# Fitting a minibinder to arsenate reductase

The surface covered by this 90-residue minibinder is a patch of helices and loops on arsenate reductase from Lactococcus taiwanensis, with nonpolar, polar and charged side chains close together. All structures and binding effects described here are computed, and none has been measured.

Target sequence: MIRVYYNGHLDASTKKIYDWLHLYKIKFEIINEKNITKNIVKKMLSLSDYGFSEILVNKKASTGLNKTIYSKYKIDNLSTEELIQLILVYPSLLRSPIIYDDKKILVGCDRYELRRFLAD

Starting binder sequence: HLLEDELPDAIADLKAEVEGEDFDDESFENAVSLINDLQSSLADLLEEAGAEEGGGERKERLQSYAAQVFELAAKALERYRKLKAEEAAQ

Co-folded model of the target and the binder:
């Protein structure tokens, strides 16, 4: 099952993903900040080559709320479990969009990378 | 999304979850849900207030709500960390 995570309002990048999946008649589920879970975050980590650095918004480039969160929480000092808990409280720390299935993950939107999900 | 006049009651609900006597997994899940609703609503309202001329008092009130939510979120994370440490020790 393909899953598409996004936070906030549906943006142009996420809409492109939906349009592309619909064009190829690919079934997918939506995940947002209200239904993200510990197991979902663990799955994303297991699929990523670079772990948290791949799926989290860059600390140096952070603005607004994310900058405030990174100022309060020294994430380099948190255990994996503590950082997952922080992500559940603050899903804005996750990059958006994230697309994954049982075997692979794409972080961000690149329409040429979406072809990786055609292998049925 | 919460309306601006719903924010004080939603913050009170969050405070009750976070500061209640029996903090368990359900309490944390309820707190996370409230925090997410509050933060998404506050982000939209702060953006709206930032576009208004003379909206300084409204912006300050919304920032005060955001600070309260941020503090309660920190309490929820600390209580949950303690809960999980106790469960691991059993």
């Amino acid at each position: 099952m393909i899953r598409v995570y996004y936070n906030g309002h549906l943006d142009a990048s996420t809409k492109k993903i939906y349009d592309w999946l619909h064009l190829y008649k690919i079934k997918f589920e939506i995940i947002n900040e209200k239904n993200i879970t510990k197991n979902i975050v663990k799955k994303m980590l297991s699929l990523s080559d670079y772990g948290f650095s791949e799926i989290l918004v860059n600390k140096k480039a952070s603005t607004g709320l994310n900058k405030t969160i990174y100022s309060k929480y020294k994430i380099d000092n948190l255990s994996t479990e503590e950082l997952i808990q922080l992500i559940l409280v603050y899903p804005s720390l996750l990059r958006s969009p994230i697309i994954y299935d049982d075997k692979k993950i794409l972080v961000g939107c690149d329409r040429y990378e979406l072809r990786r999900f055609l292998a049925d | 999304h919460l309306l601006e006049d719903e924010l004080p009651d939603a913050i009170a609900d969050l405070k009750a979850e976070v500061e209640g006597e029996d903090f368990d997994d359900e309490s944390f899940e309820n707190a996370v849900s409230l925090i997410n609703d509050l933060q998404s609503s506050l982000a939209d309202l702060l953006e709206e207030a930032g576009a208004e001329e003379g909206g300084g008092e409204r912006k300050e009130r919304l920032q005060s709500y955001a600070a309260q939510v941020f503090e309660l979120a920190a309490k929820a994370l600390e209580r949950y960390r303690k809960l999980k440490a106790e469960e691991a020790a059993q």

At the start, the binder's second helix reaches the target's Glu33, Lys34 and Val89 through Pro91. Its third helix lies across the target's Thr68, Lys72, Tyr73, Gln85, Leu86, Val89 and Tyr90. Each candidate carries mutations in the binder and is compared with the parent, the best design up to that point.

## Candidate 1

Q: In the second helix, Asn36 hydrogen-bonds to the target's Glu33 backbone and rests on Pro91. What does arginine in place of Asn36 do?

A: It is predicted to boost binding, and this candidate becomes the parent. Arg36 bonds to the target's backbone at Glu33, Lys34, Ile36 and Leu88, and lies against the target's Ile36 and Pro91. Its length and hydrogen-bond donors probably suit these backbone carbonyls, outweighing a lost salt bridge between binder Asp37 and target Lys34.

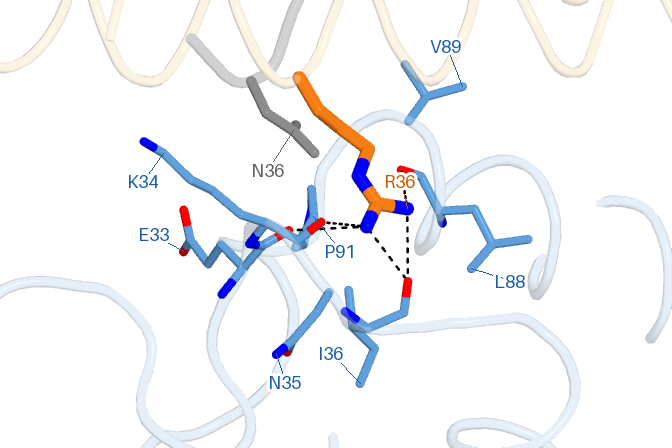
Arginine (orange) in place of Asn36 (gray), with target residues including Glu33, Ile36, Leu88 and Pro91 in blue. Each close-up shows one of several predicted models, with close polar atoms joined by dashes; the text follows the consensus of the predictions, so the two can differ.

## Candidate 2

Q: In the third helix, Ala73 grazes the target's Tyr73, Val89 and Tyr90, while Arg81 grazes Glu82. What follows from serine in place of Ala73 and valine in place of Arg81?

A: The candidate scores far below the parent, with no reliable bound arrangement. A hydroxyl may suit this largely nonpolar spot poorly, and valine favors helices less than arginine does, but neither effect is isolated.

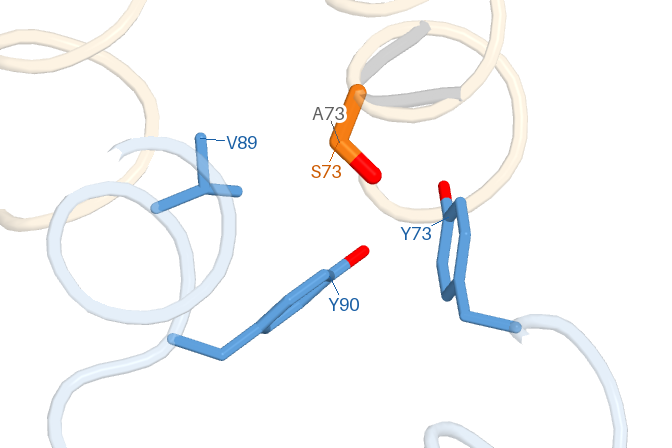
Serine in place of Ala73, overlaid on the parent's pose near target Tyr73, Val89 and Tyr90.

## Candidate 3

Q: Ser40, in the second helix, only brushes the target's Lys34. How does glutamate in place of Ser40 fare?

A: This mutation is expected to reduce affinity, although Glu40 lies against Lys34 and forms a salt bridge with it. An exposed ion pair may not repay the cost of restraining flexible, well-hydrated side chains.

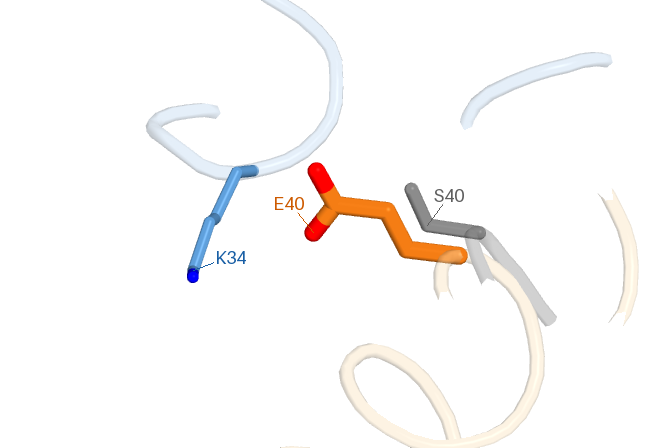
Glutamate in place of Ser40, beside target Lys34.

## Candidate 4

Q: Gln39 bonds to the target's Val89 backbone and leans on Tyr90, while Ala74 skims the target's Lys72 and Tyr73. What about glutamate in place of Gln39 with isoleucine in place of Ala74?

A: The pair is predicted to diminish binding sharply, and no dependable pose emerges. Glutamate cannot donate a hydrogen bond to a carbonyl as glutamine can, and isoleucine may crowd the interface. Either could be responsible.

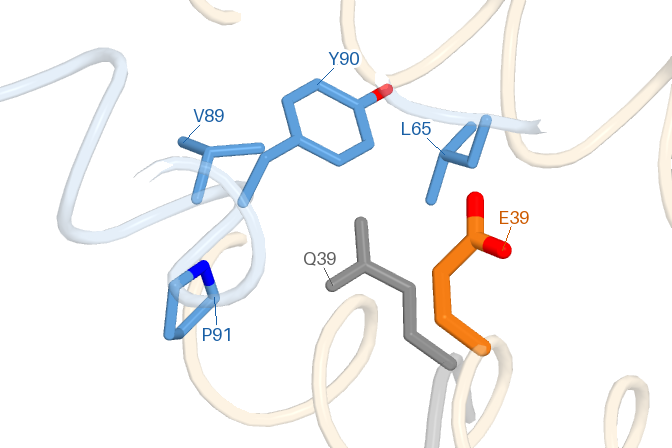
Glutamate in place of Gln39, near target Val89, Tyr90 and Pro91.

## Candidate 5

Q: Phe70, in the third helix, sits against the target's Thr68, Lys72 and Tyr90. What is the effect of valine in place of Phe70?

A: It scores about level with the parent, which stays. Of those contacts, Val70 keeps only Lys72, which also gains a salt bridge with binder Glu71. The aromatic ring appears dispensable.

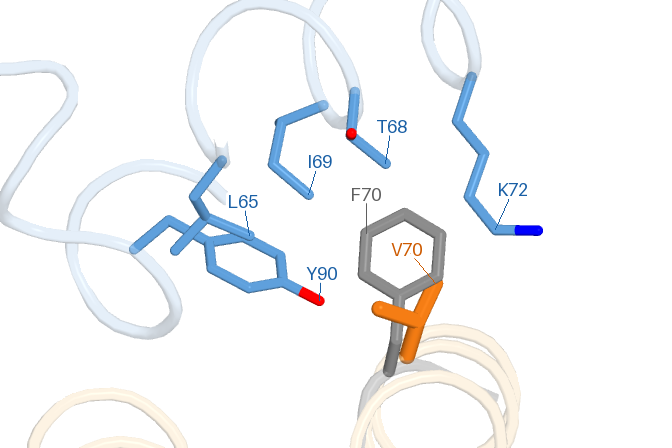
Valine in place of Phe70, near target Thr68, Lys72 and Tyr90.

## Candidate 6

Q: Asp44, in the second helix, has no lasting target contact, while Phe70 meets the target's Thr68, Lys72 and Tyr90. How do leucine in place of Asp44 and threonine in place of Phe70 compare?

A: Predicted binding hardly changes, and neither mutation is kept. Leu44 stays off the target, and Thr70 only grazes Lys72 and Tyr90. Close packing at position 70 again seems optional.

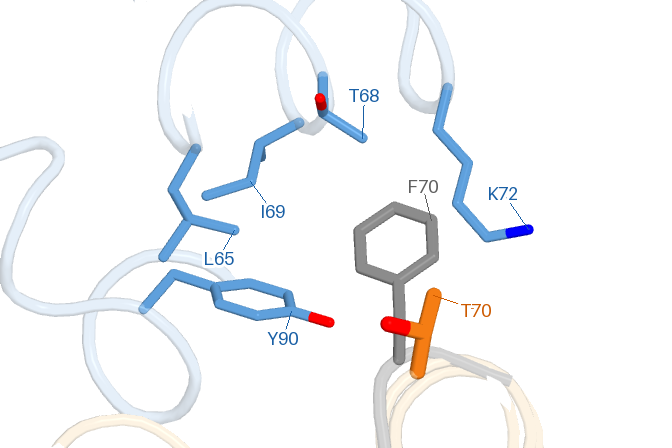
Threonine in place of Phe70, near target Lys72 and Tyr90.

## Candidate 7

Q: In the second helix, Val32 rests on the target's Leu88 and Val89, and Gln39 engages the Val89 backbone and Tyr90. What comes of isoleucine in place of Val32 and arginine in place of Gln39?

A: Together they are expected to reduce affinity greatly. Arg39 preserves glutamine's contacts, but Ile32 touches only Leu88, and binder Arg36 leaves target Pro91. The larger side chains may disturb the helix's seating, though these modest shifts hardly explain so large a drop.

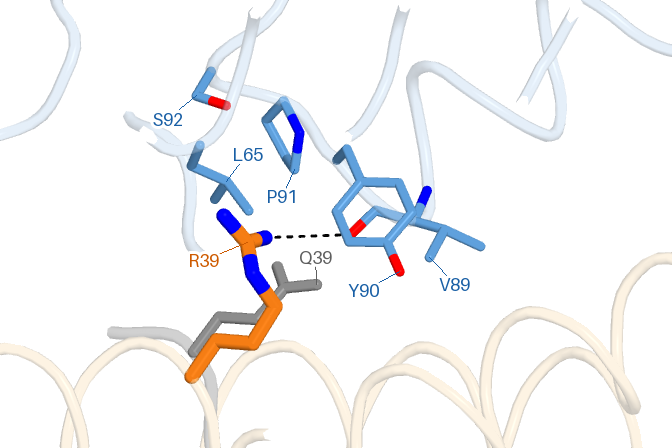
Arginine in place of Gln39, near target Val89, Tyr90 and Pro91.

## Candidate 8

Q: Arg36 bonds to the target's backbone at Glu33, Lys34, Ile36 and Leu88, and Ala73 skims the target's Tyr73, Val89 and Tyr90. What happens with tryptophan in place of Arg36 and threonine in place of Ala73?

A: The candidate scores far below the parent and has no trustworthy pose. A rigid indole probably cannot reproduce arginine's bonding, while threonine adds bulk and polarity near the target's rings. Their separate effects are unknown.

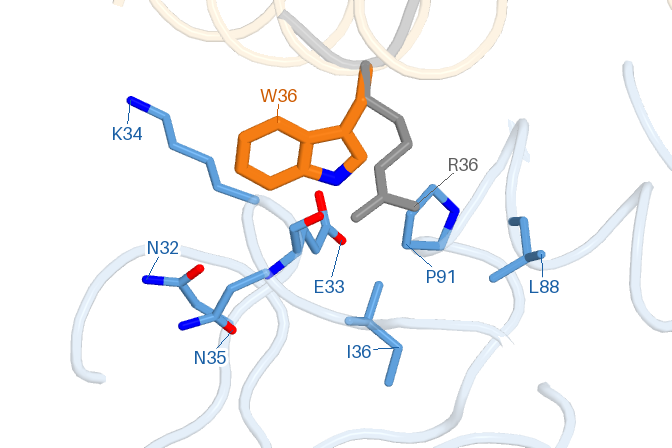
Tryptophan in place of Arg36, overlaid on the parent's pose near target Glu33, Ile36, Leu88 and Pro91.

## Candidate 9

Q: Phe70 contacts the target's Thr68, Lys72 and Tyr90. How does aspartate in place of Phe70 perform?

A: It is predicted to diminish binding. Asp70 hydrogen-bonds to Tyr90 but gives up the packing. Since valine and threonine are tolerated here, the likely problem is the cost of partly shielding a negative charge from water.

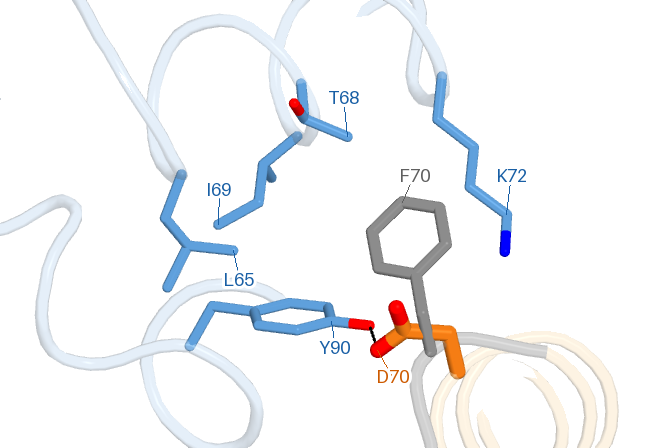
Aspartate in place of Phe70, near target Lys72 and Tyr90.

## Candidate 10

Q: Arg81 makes only glancing contact with the target's Glu82. What does leucine in place of Arg81 bring?

A: The candidate scores below the parent. Leu81 settles against Glu82 and Gln85, while binder Leu77 loses touch with target Val89. A shift of the third helix may be involved, but the contacts give no clear explanation.

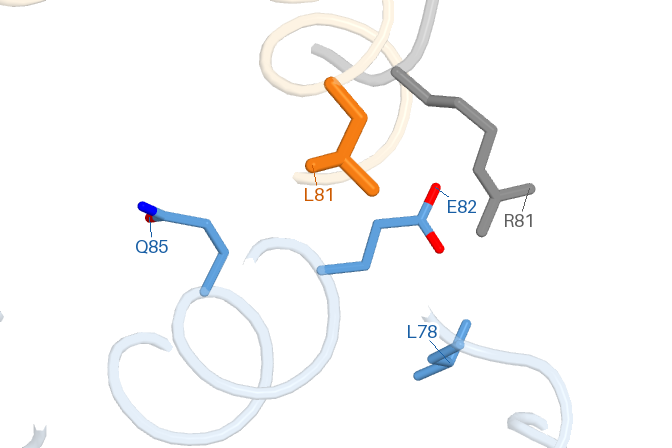
Leucine in place of Arg81, near target Leu78, Glu82 and Gln85.

## Candidate 11

Q: Arg36 links the target's backbone at Glu33, Lys34, Ile36 and Leu88, and Ala74 brushes the target's Lys72 and Tyr73. What results from asparagine in place of Arg36 and serine in place of Ala74?

A: A large reduction in affinity is expected. Asn36 retains only the contact with Pro91, while Ser74 touches the target as lightly as alanine does. Given candidate 1, the lost backbone bonds are the likelier cause.

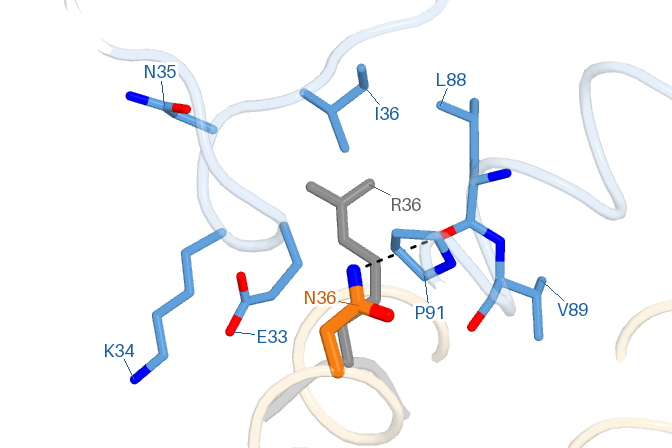
Asparagine in place of Arg36, near target Glu33, Ile36, Leu88 and Pro91.

## Candidate 12

Q: In the third helix, Ala74 lightly meets the target's Lys72 and Tyr73, and Lys75 has no persistent target contact. How do serine in place of Ala74 and glutamine in place of Lys75 fare?

A: This candidate scores above the parent and replaces it, carrying both mutations forward. Neither residue gains a contact, although binder Phe28 picks up target Val89. Removing a positive charge near the target's Lys72 might help, but the contacts leave the gain unexplained.

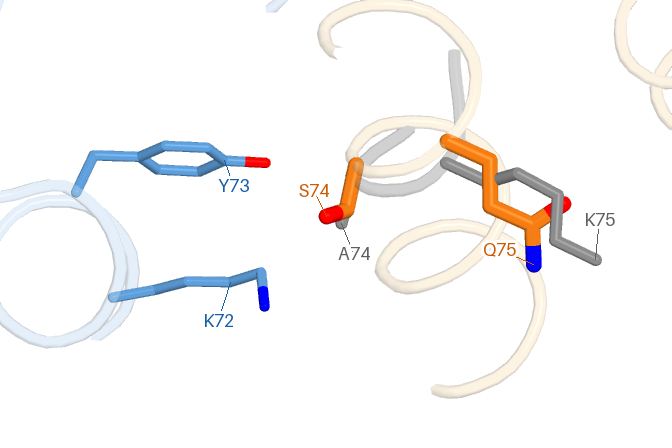
Serine in place of Ala74 and glutamine in place of Lys75, with target Lys72 and Tyr73.

## Candidate 13

Q: Ile35 rests on the target's Val89, while Arg36 now bonds to the target's Ile36 and Leu88 backbone and touches Pro91. What about leucine in place of Ile35 and lysine in place of Arg36?

A: These mutations are predicted to diminish binding. Leu35 keeps Val89. Lys36 bonds to the target's Glu33 and Ile36 backbone and leans on Lys34, but leaves Leu88 and Pro91. Lysine may bridge these segments less well than arginine's broad tip, though leucine could share the blame.

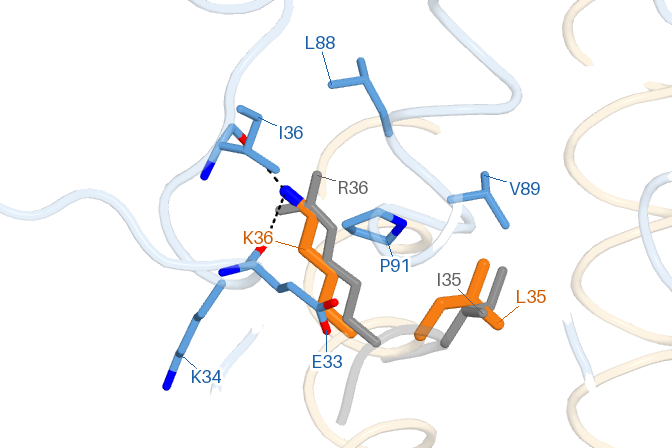
Lysine in place of Arg36 and leucine in place of Ile35, near target Glu33, Ile36, Leu88 and Val89.

## Candidate 14

Q: In this parent, Phe70 touches the target's Thr68, Ile69, Lys72 and Tyr90. What does isoleucine in place of Phe70 do?

A: Expected affinity is about the same, so phenylalanine stays. Ile70 contacts only Lys72, supporting the idea that a smaller uncharged side chain suffices.

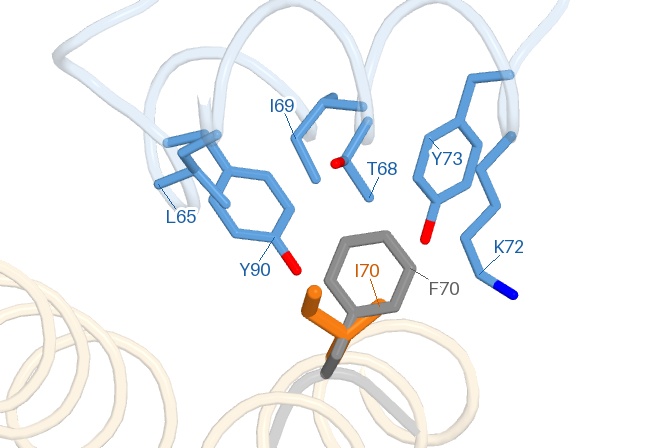
Isoleucine in place of Phe70, near target Thr68, Ile69, Lys72 and Tyr90.

## Candidate 15

Q: In the third helix, Tyr80 lies against the target's Gln85, and Arg81 against Glu82. What follows from isoleucine in place of Tyr80 and tryptophan in place of Arg81?

A: The pair is expected to enhance affinity, making this the new parent. Ile80 keeps Gln85. Trp81 spreads over the target's Tyr73, Leu78 and Glu82, with hydrogen bonds to Gln85 and the Glu82 backbone, and binder Lys84 reaches target Glu81. An indole's broad face and polar NH plausibly suit this mixed surface, but neither mutation can be credited alone.

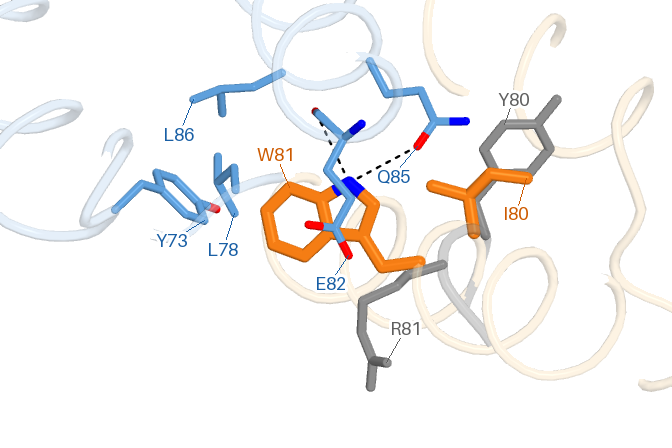
Tryptophan in place of Arg81 and isoleucine in place of Tyr80, near target Tyr73, Leu78, Glu82 and Gln85.

## Candidate 16

Q: Gln63, in the third helix, makes no regular target contact. What is the effect of glutamate in place of Gln63?

A: The candidate scores on a par with the parent and is set aside. Glu63 is probably too far from the target for its charge to matter.

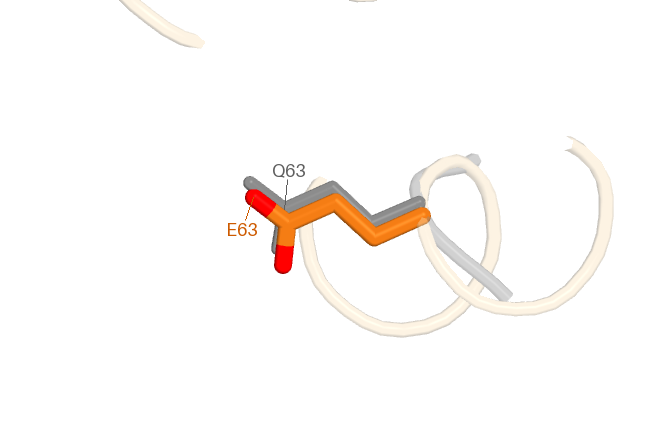
Glutamate in place of Gln63, with no target residue close enough to draw.

## Candidate 17

Q: Neither Asp24, in a binder loop, nor Leu34, in the second helix, steadily touches the target. How do threonine in place of Asp24 and isoleucine in place of Leu34 compare?

A: Predicted binding holds steady, and the parent stays. Both new residues remain off the interface, which likely accounts for the result.

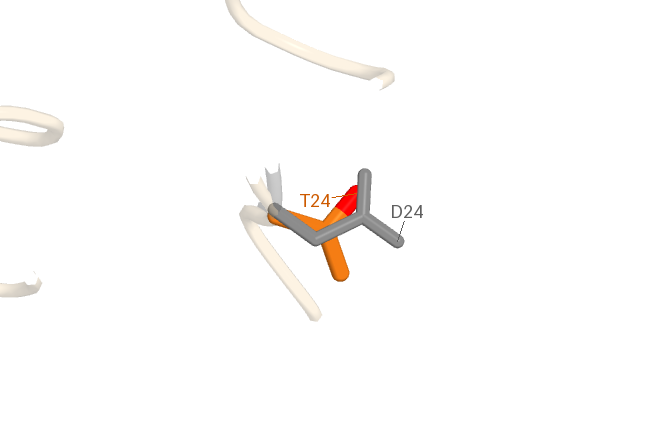
Threonine in place of Asp24, with no target residue nearby.

## Candidate 18

Q: Asp24 lies clear of the target. What does threonine in place of Asp24 do alone?

A: It leaves expected affinity essentially unchanged and is not kept. Thr24 makes no lasting contact, and alongside candidate 17 this suggests that both mutations there are neutral.

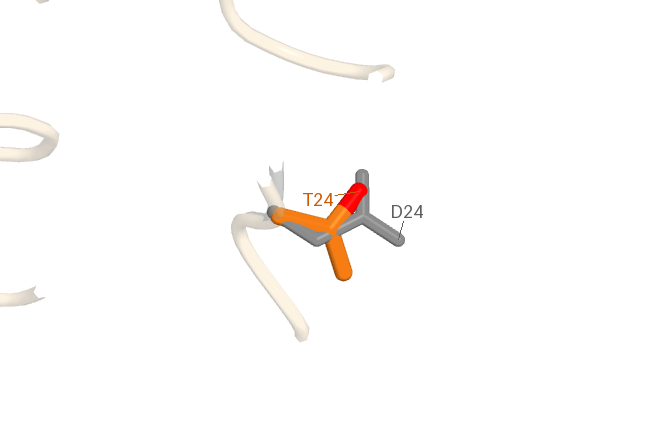
Threonine in place of Asp24, with no target residue within drawing range.

## Candidate 19

Q: Ser40 now has no steady target contact, while Trp81 engages the target's Tyr73, Leu78, Glu82 and Gln85. What comes of glutamine in place of Ser40 and asparagine in place of Trp81?

A: The candidate scores about even with the parent, which is retained. Gln40 grazes target Glu33, and Asn81 keeps only its packing against Glu82. Tryptophan's contacts may matter less than they appear to, with Ile80 contributing to the earlier gain, or Gln40 may compensate.

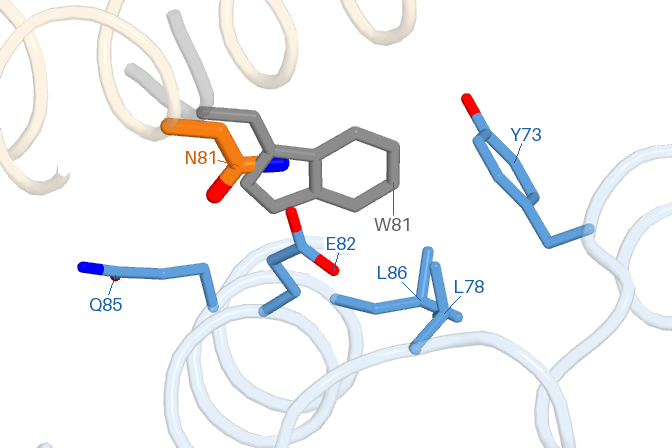
Asparagine in place of Trp81, near target Tyr73, Leu78, Glu82 and Gln85.

## What the target wants from a binder

The best design is candidate 15, which scores far above the start and has a confidently predicted interface. It carries the mutations to Arg36, Ser74, Gln75, Ile80 and Trp81.

Final binder sequence: HLLEDELPDAIADLKAEVEGEDFDDESFENAVSLIRDLQSSLADLLEEAGAEEGGGERKERLQSYAAQVFELASQALERIWKLKAEEAAQ

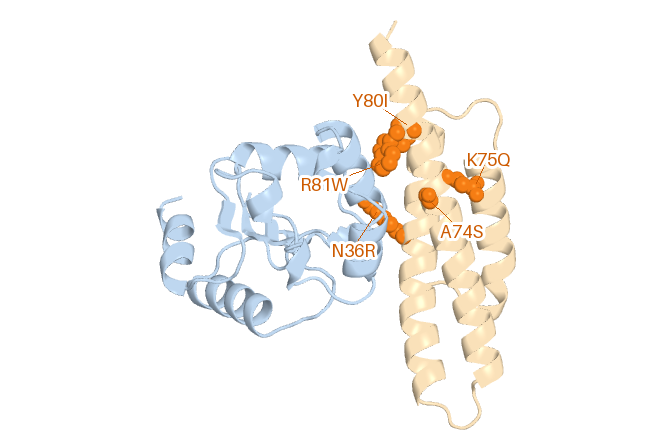
The final complex, with the target pale blue, the binder pale orange and side chains that differ from the start as orange spheres.

The predictions most clearly favor arginine at binder position 36, donating hydrogen bonds to the target's Ile36 and Leu88 backbone. Binder Phe28, Ile35 and Leu77 form a nonpolar cluster around target Val89, with Leu77 also covering Tyr73, Gln85 and Leu86. This cluster looks central, though it is little tested.

Binder position 70 accepts varied uncharged side chains. Ser74 with Gln75 and Ile80 with Trp81 are favored as pairs, although tryptophan may be replaceable. Val32, Gln39 and Ala73 are safest retained, since altering them, always alongside another mutation, brings large predicted losses.

The predictions disfavor replacing Arg36, placing glutamate at binder position 40 or aspartate at 70, and introducing leucine alone at 81. A new salt bridge or hydrogen bond does not by itself ensure stronger predicted binding.